# Designing a nanobody against an Acidovorax lipoprotein

The target is a lipoprotein from an unclassified Acidovorax.

Target sequence: MRRSCHVAMVLAAVWLAGCASLPEYRPAPGAPAARLNMQGVGDKLLCVDGALYKPANDGDGYAPIPAGRRVKISVYYNEQRNNVVFRCDARVSIVPAAGQKYLVDFEPHTERCYLMIFKEDASKRTGLAMEPTLAGASACKAP

Starting nanobody, numbered sequentially rather than by an antibody scheme: QVQLQESGGGLVQPGGSLRLSCAASGTIDPFSLLGWYRQAPGKERELVASIFSDRYIDYAESVEGRFTISRDNVKNTLYLQMNSLKPEDTAMYYCRDFYEDSWGQGTQVTVSS

Backbone model:
Amino acid sequence: MRRSCHVAMVLAAVWLAGCASLPEYRPAPGAPAARLNMQGVGDKLLCVDGALYKPANDGDGYAPIPAGRRVKISVYYNEQRNNVVFRCDARVSIVPAAGQKYLVDFEPHTERCYLMIFKEDASKRTGLAMEPTLAGASACKAP
Amino acid sequence: QVQLQESGGGLVQPGGSLRLSCAASGTIDPFSLLGWYRQAPGKERELVASIFSDRYIDYAESVEGRFTISRDNVKNTLYLQMNSLKPEDTAMYYCRDFYEDSWGQGTQVTVSS
């Protein structure tokens, strides 16, 4: 897992476009897609071809993500307790397989946060398998 | 950046055992994800075993029951105990730190009579 801090150095225009205004990712008709389990804490963002998206809410707890190409997945977490703001974020990348369900395991801790992505796999005792394509990821190159 | 170095490969007869080691240049994060991959001639590199912290271990179906992954955070070392070796286990074996996307240079395992 990688802990990342972001400082926006050119704030005026970027700040107005914030994460809340990002488009939802929706695959083109017929495009290969996988499914991302949206459970857990933190705000999830997708980076596809250098552009940021928020996951779509399909109402069944999953969101579509691209398959057959590398996708960056970020989780952002902020918590304020007793006049202390805890902030951490993590980013990884995977190459999802079409039709595969994935689970984000994000654990925010006081000193660090951890991000792991599993394949959902009913043949395993835990229901989860390691995603072999998982790697750390650089920041999304958003316009 | 963590640097990784594998050792312990060699020539062994079918049914034999080998223990691979992967030394890290720095302290291994106890919550890191580490793994062993292998690549046989003419084949793609495949994940053989992975370990996340001390809580999650996963094996490829082809090695489950014969290989054991472990880690020693005091020695900053990842291990792969390989028992009941078969000719199909012949490959270059690599260790990896998934989050740093760091790879070792590899160690050759050859299973042949």

All structures here are computed, and each outcome comes from comparing predicted interfaces rather than from measurement.

## CDR1 and the neighbouring CDR2

The mutant Ile28→Leu/Phe31→Tyr/Ser53→Asp is predicted to bind far better than the starting design and becomes the running best. In CDR1, Tyr31 rests against the target's Tyr114, as the phenylalanine did. Neither position 28 in CDR1 nor position 53 in CDR2 keeps a consistent contact with the target, before or after. Over in CDR3, the binder's Tyr99 gains a backbone-to-backbone hydrogen bond with the target's Gly136. These contacts do not readily explain so large a gain, and no single change can be credited.

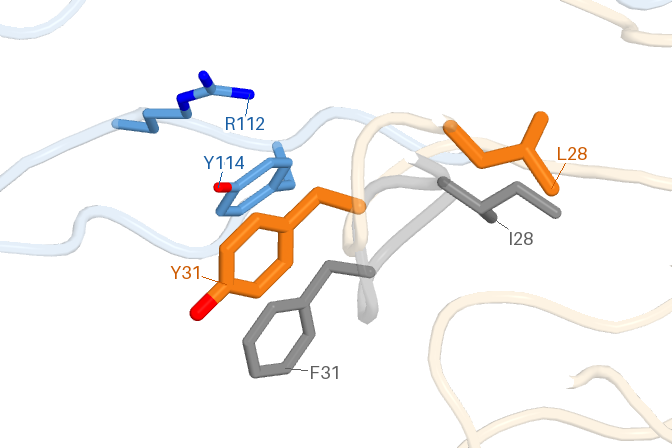
Phe31→Tyr and Ile28→Leu near the target's Arg112 and Tyr114, with old side chains in gray, new ones in orange and target residues in blue. The close-ups each come from a single predicted structure, whose polar contacts are dashed; a bond that most other predictions lack is treated as absent in the text.

With Tyr31→Arg, predicted affinity falls sharply, and Tyr31 stays. The ring that lay against the target's Tyr114 is gone, and the nanobody can no longer be placed reliably on the target. A flexible, positively charged side chain is probably a poor substitute for a flat ring here, especially with the target's Arg112 nearby.

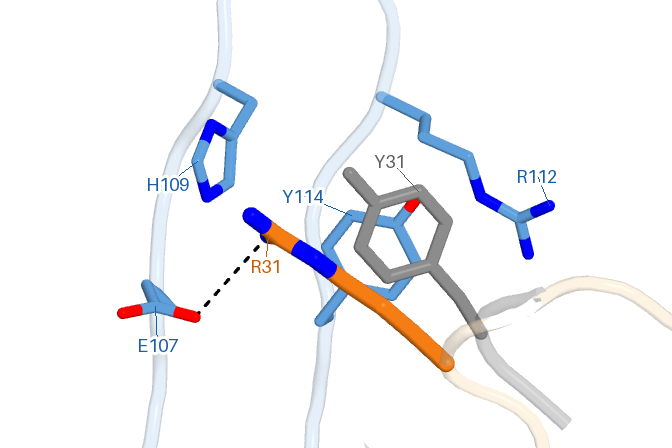
Tyr31→Arg, with the target's Glu107, His109, Arg112 and Tyr114.

Tyr31→Val/Leu33→Phe/Asp58→Phe ranks far lower than the running best and is dropped. Val31 still touches the target's Tyr114, while Phe33 in CDR1 keeps the leucine's contacts with the target's Met116 and Met130 and adds Leu134. In CDR2, Asp58 had a salt bridge to the target's Lys124 and a hydrogen bond to its Met130 backbone. Phe58 gives up both and lies against the target's Phe118, Ala129 and Met130.

Hydrogen bonds from the binder's Tyr59, Arg96 and Tyr99 to the target's Lys124, Pro132 and Gly136, respectively, also disappear. Extra nonpolar contact seems not to repay the lost polar links, though the three changes cannot be separated.

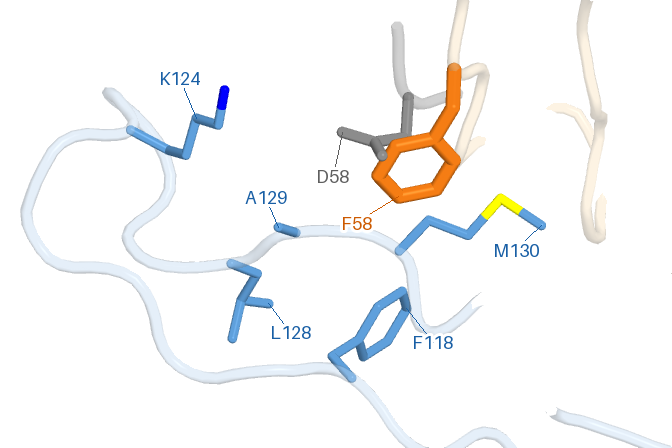
Asp58→Phe, with the target's Phe118, Lys124, Leu128, Ala129 and Met130.

## Along CDR2

Asp54→Gly is predicted to weaken binding, so the aspartate remains. Neither residue has a lasting contact with the target, which leaves no direct explanation. Glycine allows the backbone more freedom and may make the bound shape of CDR2 harder to hold.

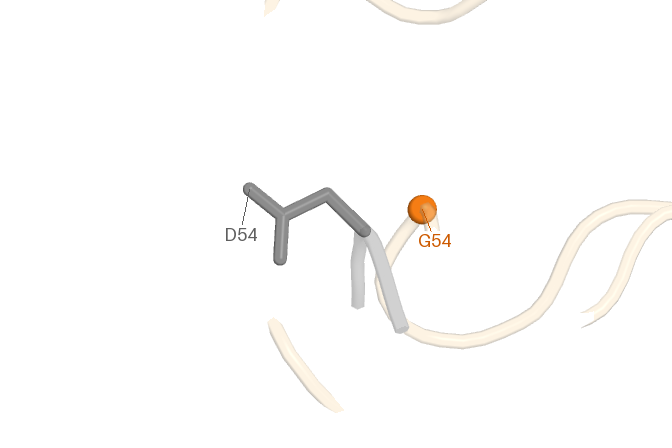
Asp54→Gly, with no target residue near enough to be drawn.

The mutant Tyr59→Phe ranks lower and is not kept. Both residues form a hydrogen bond to the target's Lys124 through their own backbone, so removing the hydroxyl breaks no evident link to the target. The contacts do not account for the loss.

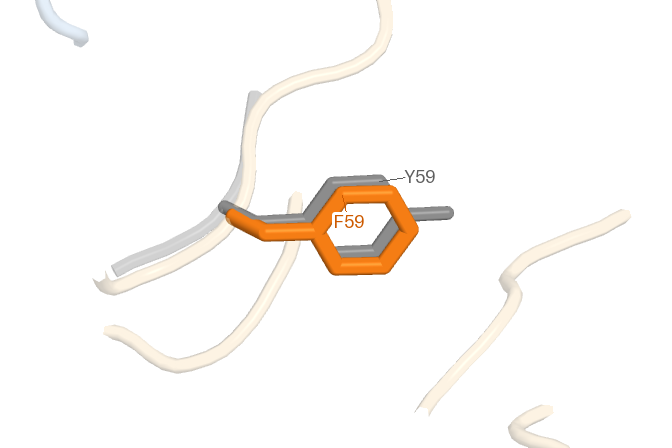
Tyr59→Phe, shown without target residues because none is close enough.

For Tyr31→His/Arg55→Lys/Tyr56→Met, predicted affinity is far lower, and the running best stands. Before the changes, Tyr31 lies on the target's Tyr114 and Arg55 forms a salt bridge with its Glu107. Tyr56 hydrogen-bonds to the target's acidic strand residues Asp105 and Glu107 and leans on its Phe118. The mutant has no dependable bound arrangement from which to read new contacts. Methionine cannot reproduce the hydrogen bonds of a tyrosine hydroxyl, which may contribute, but any of the three changes could be responsible.

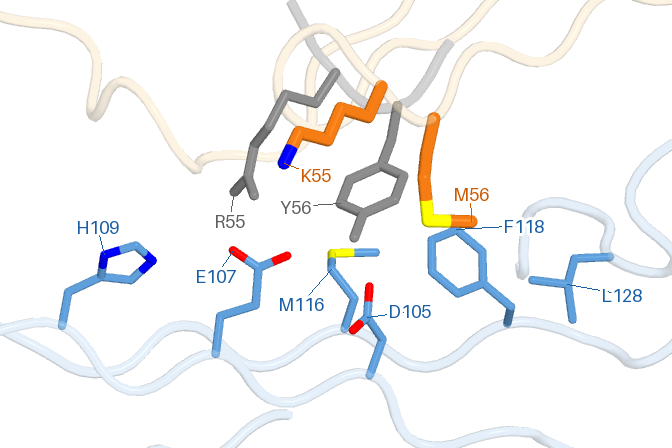
Tyr56→Met and Arg55→Lys, with target residues including Asp105, Glu107, His109 and Phe118.

## CDR3 at the target's C-terminal loop

Phe98→Met is predicted to strengthen binding, and this mutant becomes the running best. The phenylalanine in CDR3 lay across the target's loop residues Met130, Pro132 and Leu134. Of these, methionine touches only Leu134, and its backbone forms a hydrogen bond with that of the target's Gly136.

The whole nanobody also shifts. Its framework residue Tyr37 settles against the target's Pro132, Phe52 in CDR2 leaves the target's Met116 and meets Cys113, and Tyr56 comes to lie against the target's Glu107. The binder's Leu33 loses the target's Met130, and Arg55 loses its salt bridge. A slimmer, flexible hydrophobic side chain may let the nanobody sit better overall, so the gain need not arise at position 98 itself.

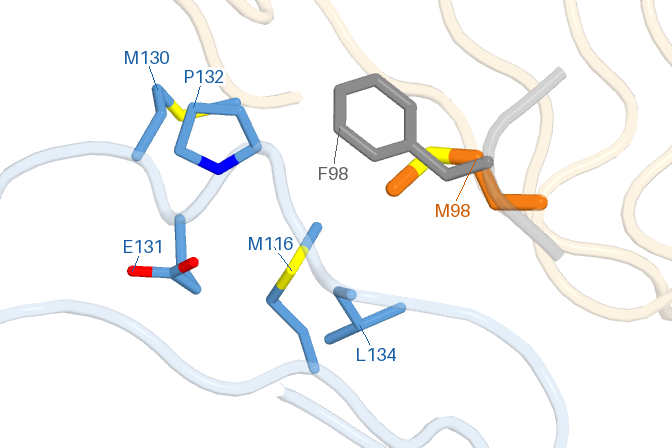
Phe98→Met, with the target's Met116, Met130, Glu131, Pro132 and Leu134.

## CDR2 near the target's Glu107 and His109

Asp29→Asn/Phe52→Arg/Arg55→Leu is predicted to bind far worse, and none of its changes is carried forward. In the running best, Asp29 in CDR1 forms a salt bridge with the target's Arg112, and Phe52 covers the target's Cys113 and Tyr114. Arg55 lies along the target's His109 and hydrogen-bonds to it. The mutant yields no trustworthy placement. It alters charge at all three positions and removes an aromatic contact, so the cause cannot be narrowed to one change.

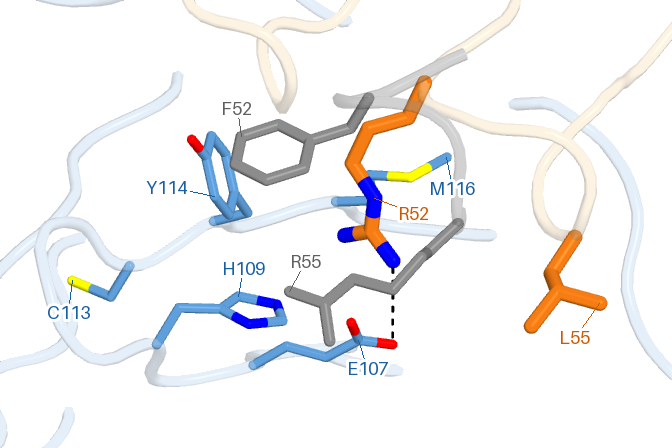
Phe52→Arg and Arg55→Leu, with the target's Glu107, His109, Cys113, Tyr114 and Met116.

With Tyr56→His, predicted affinity rises, and the change joins the running best. Histidine keeps the tyrosine's packing against the target's Glu107 and Tyr114 and adds a hydrogen bond to Glu107. The neighbouring Arg55 regains its salt bridge to that same glutamate, while the binder's Asp58 loses a hydrogen bond to the target's Tyr114. The smaller ring plausibly puts a hydrogen-bond donor at a better distance from the carboxylate and leaves room for the arginine.

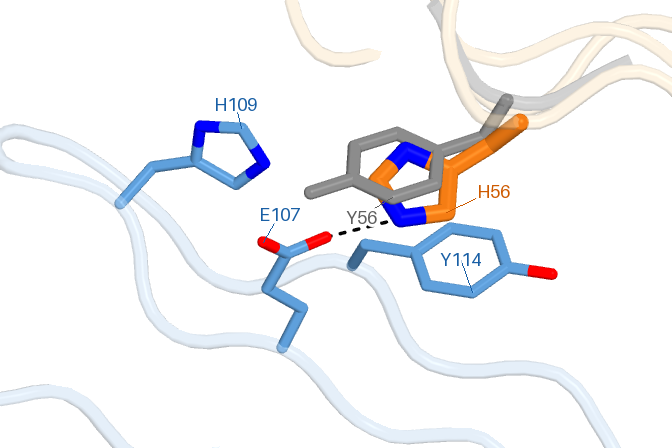
Tyr56→His, with the target's Glu107, His109 and Tyr114.

## CDR3 and CDR1 around the target's Val92 and Arg112

Tyr99→Val ranks far lower, so the tyrosine is retained. Tyr99 reaches from CDR3 to the target's strands, resting on Val92 and hydrogen-bonding to the Leu115 backbone, while its own backbone pairs with the target's Gly136. Valine does none of this and only grazes the target's Arg112.

The binder's framework residues Glu46 and Leu47 pick up contacts on the target's C-terminal loop, but Tyr37 loses its hold on Pro132 in that loop, and Arg55 parts from the target's Glu107. A short, branched side chain apparently lacks both the reach and the polar tip that this site favors.

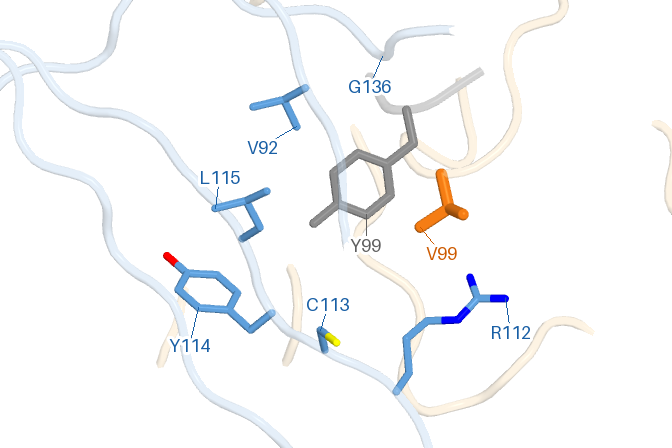
Tyr99→Val, with target residues including Val92, Arg112, Leu115 and Gly136.

Asp29→Val leaves predicted affinity about the same, and the running best keeps Asp29. The salt bridge to the target's Arg112 disappears, and valine finds no stable contact in its place. The backbone bond between the binder's Tyr99 and the target's Gly136 is lost too. Neither link seems essential here. A salt bridge on a loop may add little if water satisfies the separated charges nearly as well.

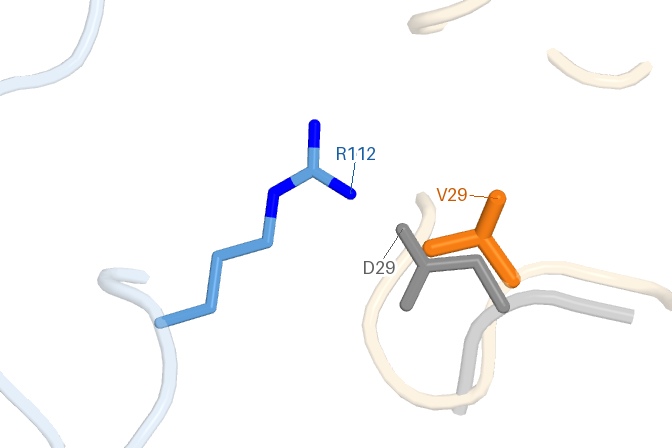
Asp29→Val, with the target's Arg112.

Tyr99→Phe is predicted to weaken binding greatly and is set aside. The ring still meets the target's Val92 and also touches Leu115, but without a hydroxyl it cannot hydrogen-bond to the Leu115 backbone. The backbone pairing with the target's Gly136 goes as well. As with valine, the binder's Tyr37 leaves the target's Pro132 and Arg55 loses its salt bridge. Since the only chemical difference is the hydroxyl, its hydrogen bond probably helps set the position of the whole nanobody.

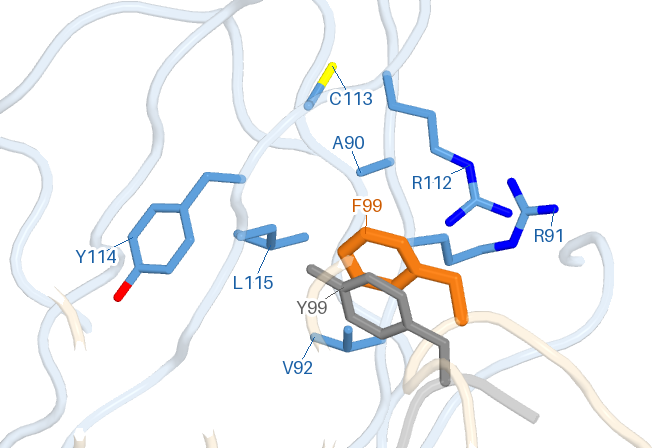
Tyr99→Phe, with target residues including Val92, Cys113, Tyr114 and Leu115.

## The CDR2 flank and CDR1

With Asp58→Leu, predicted affinity falls steeply, and Asp58 stays. In the running best, the aspartate touches the target's Phe118 and Met130 and sits near the like charge of its Asp105, seemingly a poor place for an acid. Leucine removes that repulsion and lies against the target's Met116 and Phe118, and the binder's Glu61 gains a salt bridge to the target's Lys124.

Yet the interface rearranges much as it does for Tyr99→Phe. The binder's Tyr37 trades the target's Pro132 for the Leu134 backbone, and Arg55 loses the target's Glu107. Asp58 may matter more for how the nanobody is seated than for its own contacts.

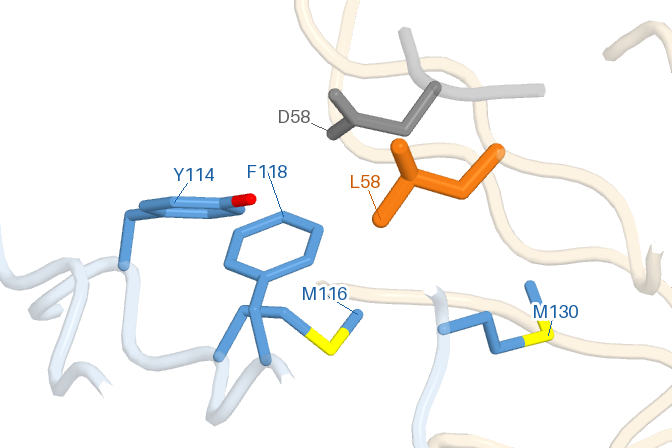
Asp58→Leu, with the target's Tyr114, Met116, Phe118 and Met130.

The mutant Tyr31→Phe ranks about level with the running best, which keeps the tyrosine. In the current arrangement, Tyr31 hydrogen-bonds to the target's Glu111, lies against its Arg112, and bonds to that arginine through its own backbone. Phenylalanine preserves only the packing, so the ring appears to be enough. This casts doubt on the hydroxyl as the source of the first mutant's gain, although the nanobody has shifted since then.

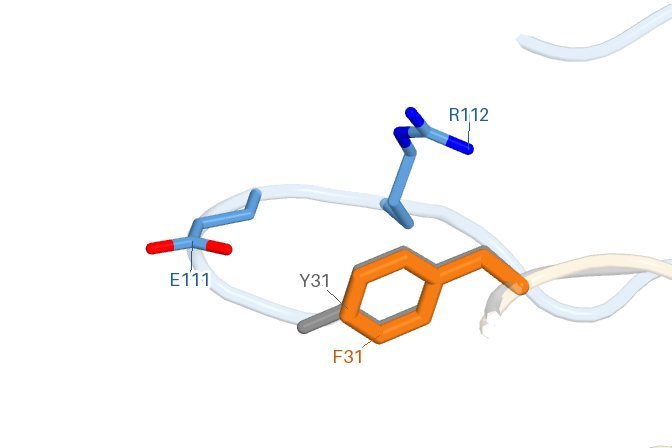
Tyr31→Phe, with the target's Glu111 and Arg112.

Tyr59→Trp is predicted to bind about equally well and is not adopted. Either ring merely brushes the target's Met130, and the backbone bond from the binder's Tyr99 to the target's Gly136 again disappears at no clear cost. The contacts do not explain why tryptophan is tolerated when phenylalanine ranks lower, and the two changes are made on different designs.

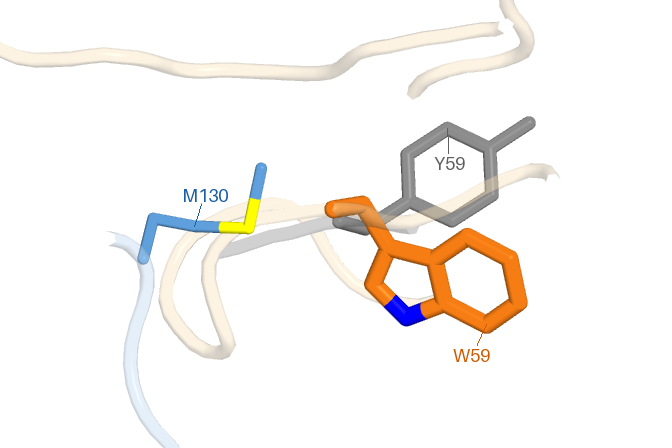
Tyr59→Trp, with the target's Met130.

## The whole interface

The best design overall carries Ile28→Leu/Phe31→Tyr/Ser53→Asp/Tyr56→His/Phe98→Met. It ranks far higher than the start, and its interface is predicted with confidence.

Final sequence: QVQLQESGGGLVQPGGSLRLSCAASGTLDPYSLLGWYRQAPGKERELVASIFDDRHIDYAESVEGRFTISRDNVKNTLYLQMNSLKPEDTAMYYCRDMYEDSWGQGTQVTVSS

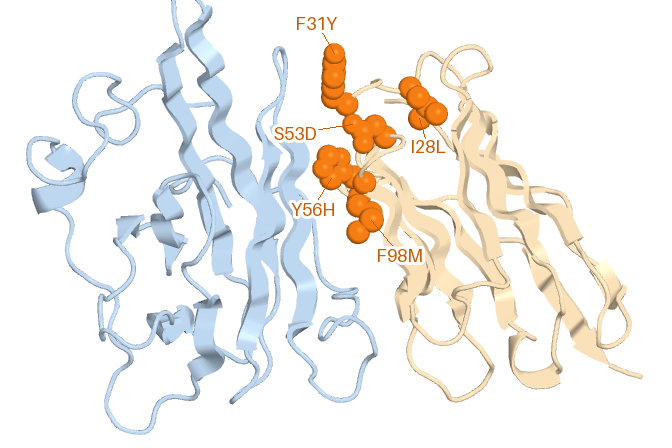
The final complex, with the target in pale blue, the binder in pale orange and the side chains that differ from the start as orange spheres.

The predictions most clearly favor tyrosine at binder position 99, with its ring on the target's Val92 and its hydroxyl at the Leu115 backbone. Beside it, they prefer flexible methionine to phenylalanine at 98, against the target's Leu134. In CDR2 they favor histidine at 56, a compact hydrogen-bonding ring that joins Arg55 at the target's Glu107, and aspartate at 58 despite the nearby like charge. Position 31 does well with either tyrosine or phenylalanine.

The favored arrangement also puts the binder's Leu33 on the target's Met116, Phe52 on its His109 and Tyr114, and Tyr37, Leu47 and Arg96 along its C-terminal loop. The binder's Glu61 and Glu64 meet the target's basic Lys124–Arg125 loop. None of these positions is tested alone. The salt bridge from Asp29 appears dispensable, and position 59 accepts tryptophan.

The predictions argue against valine or phenylalanine at 99, leucine at 58 and arginine at 31, and less strongly against glycine at 54 and phenylalanine at 59. Overall, they favor keeping the polar groups that appear to position the nanobody over trading them for more hydrophobic contact.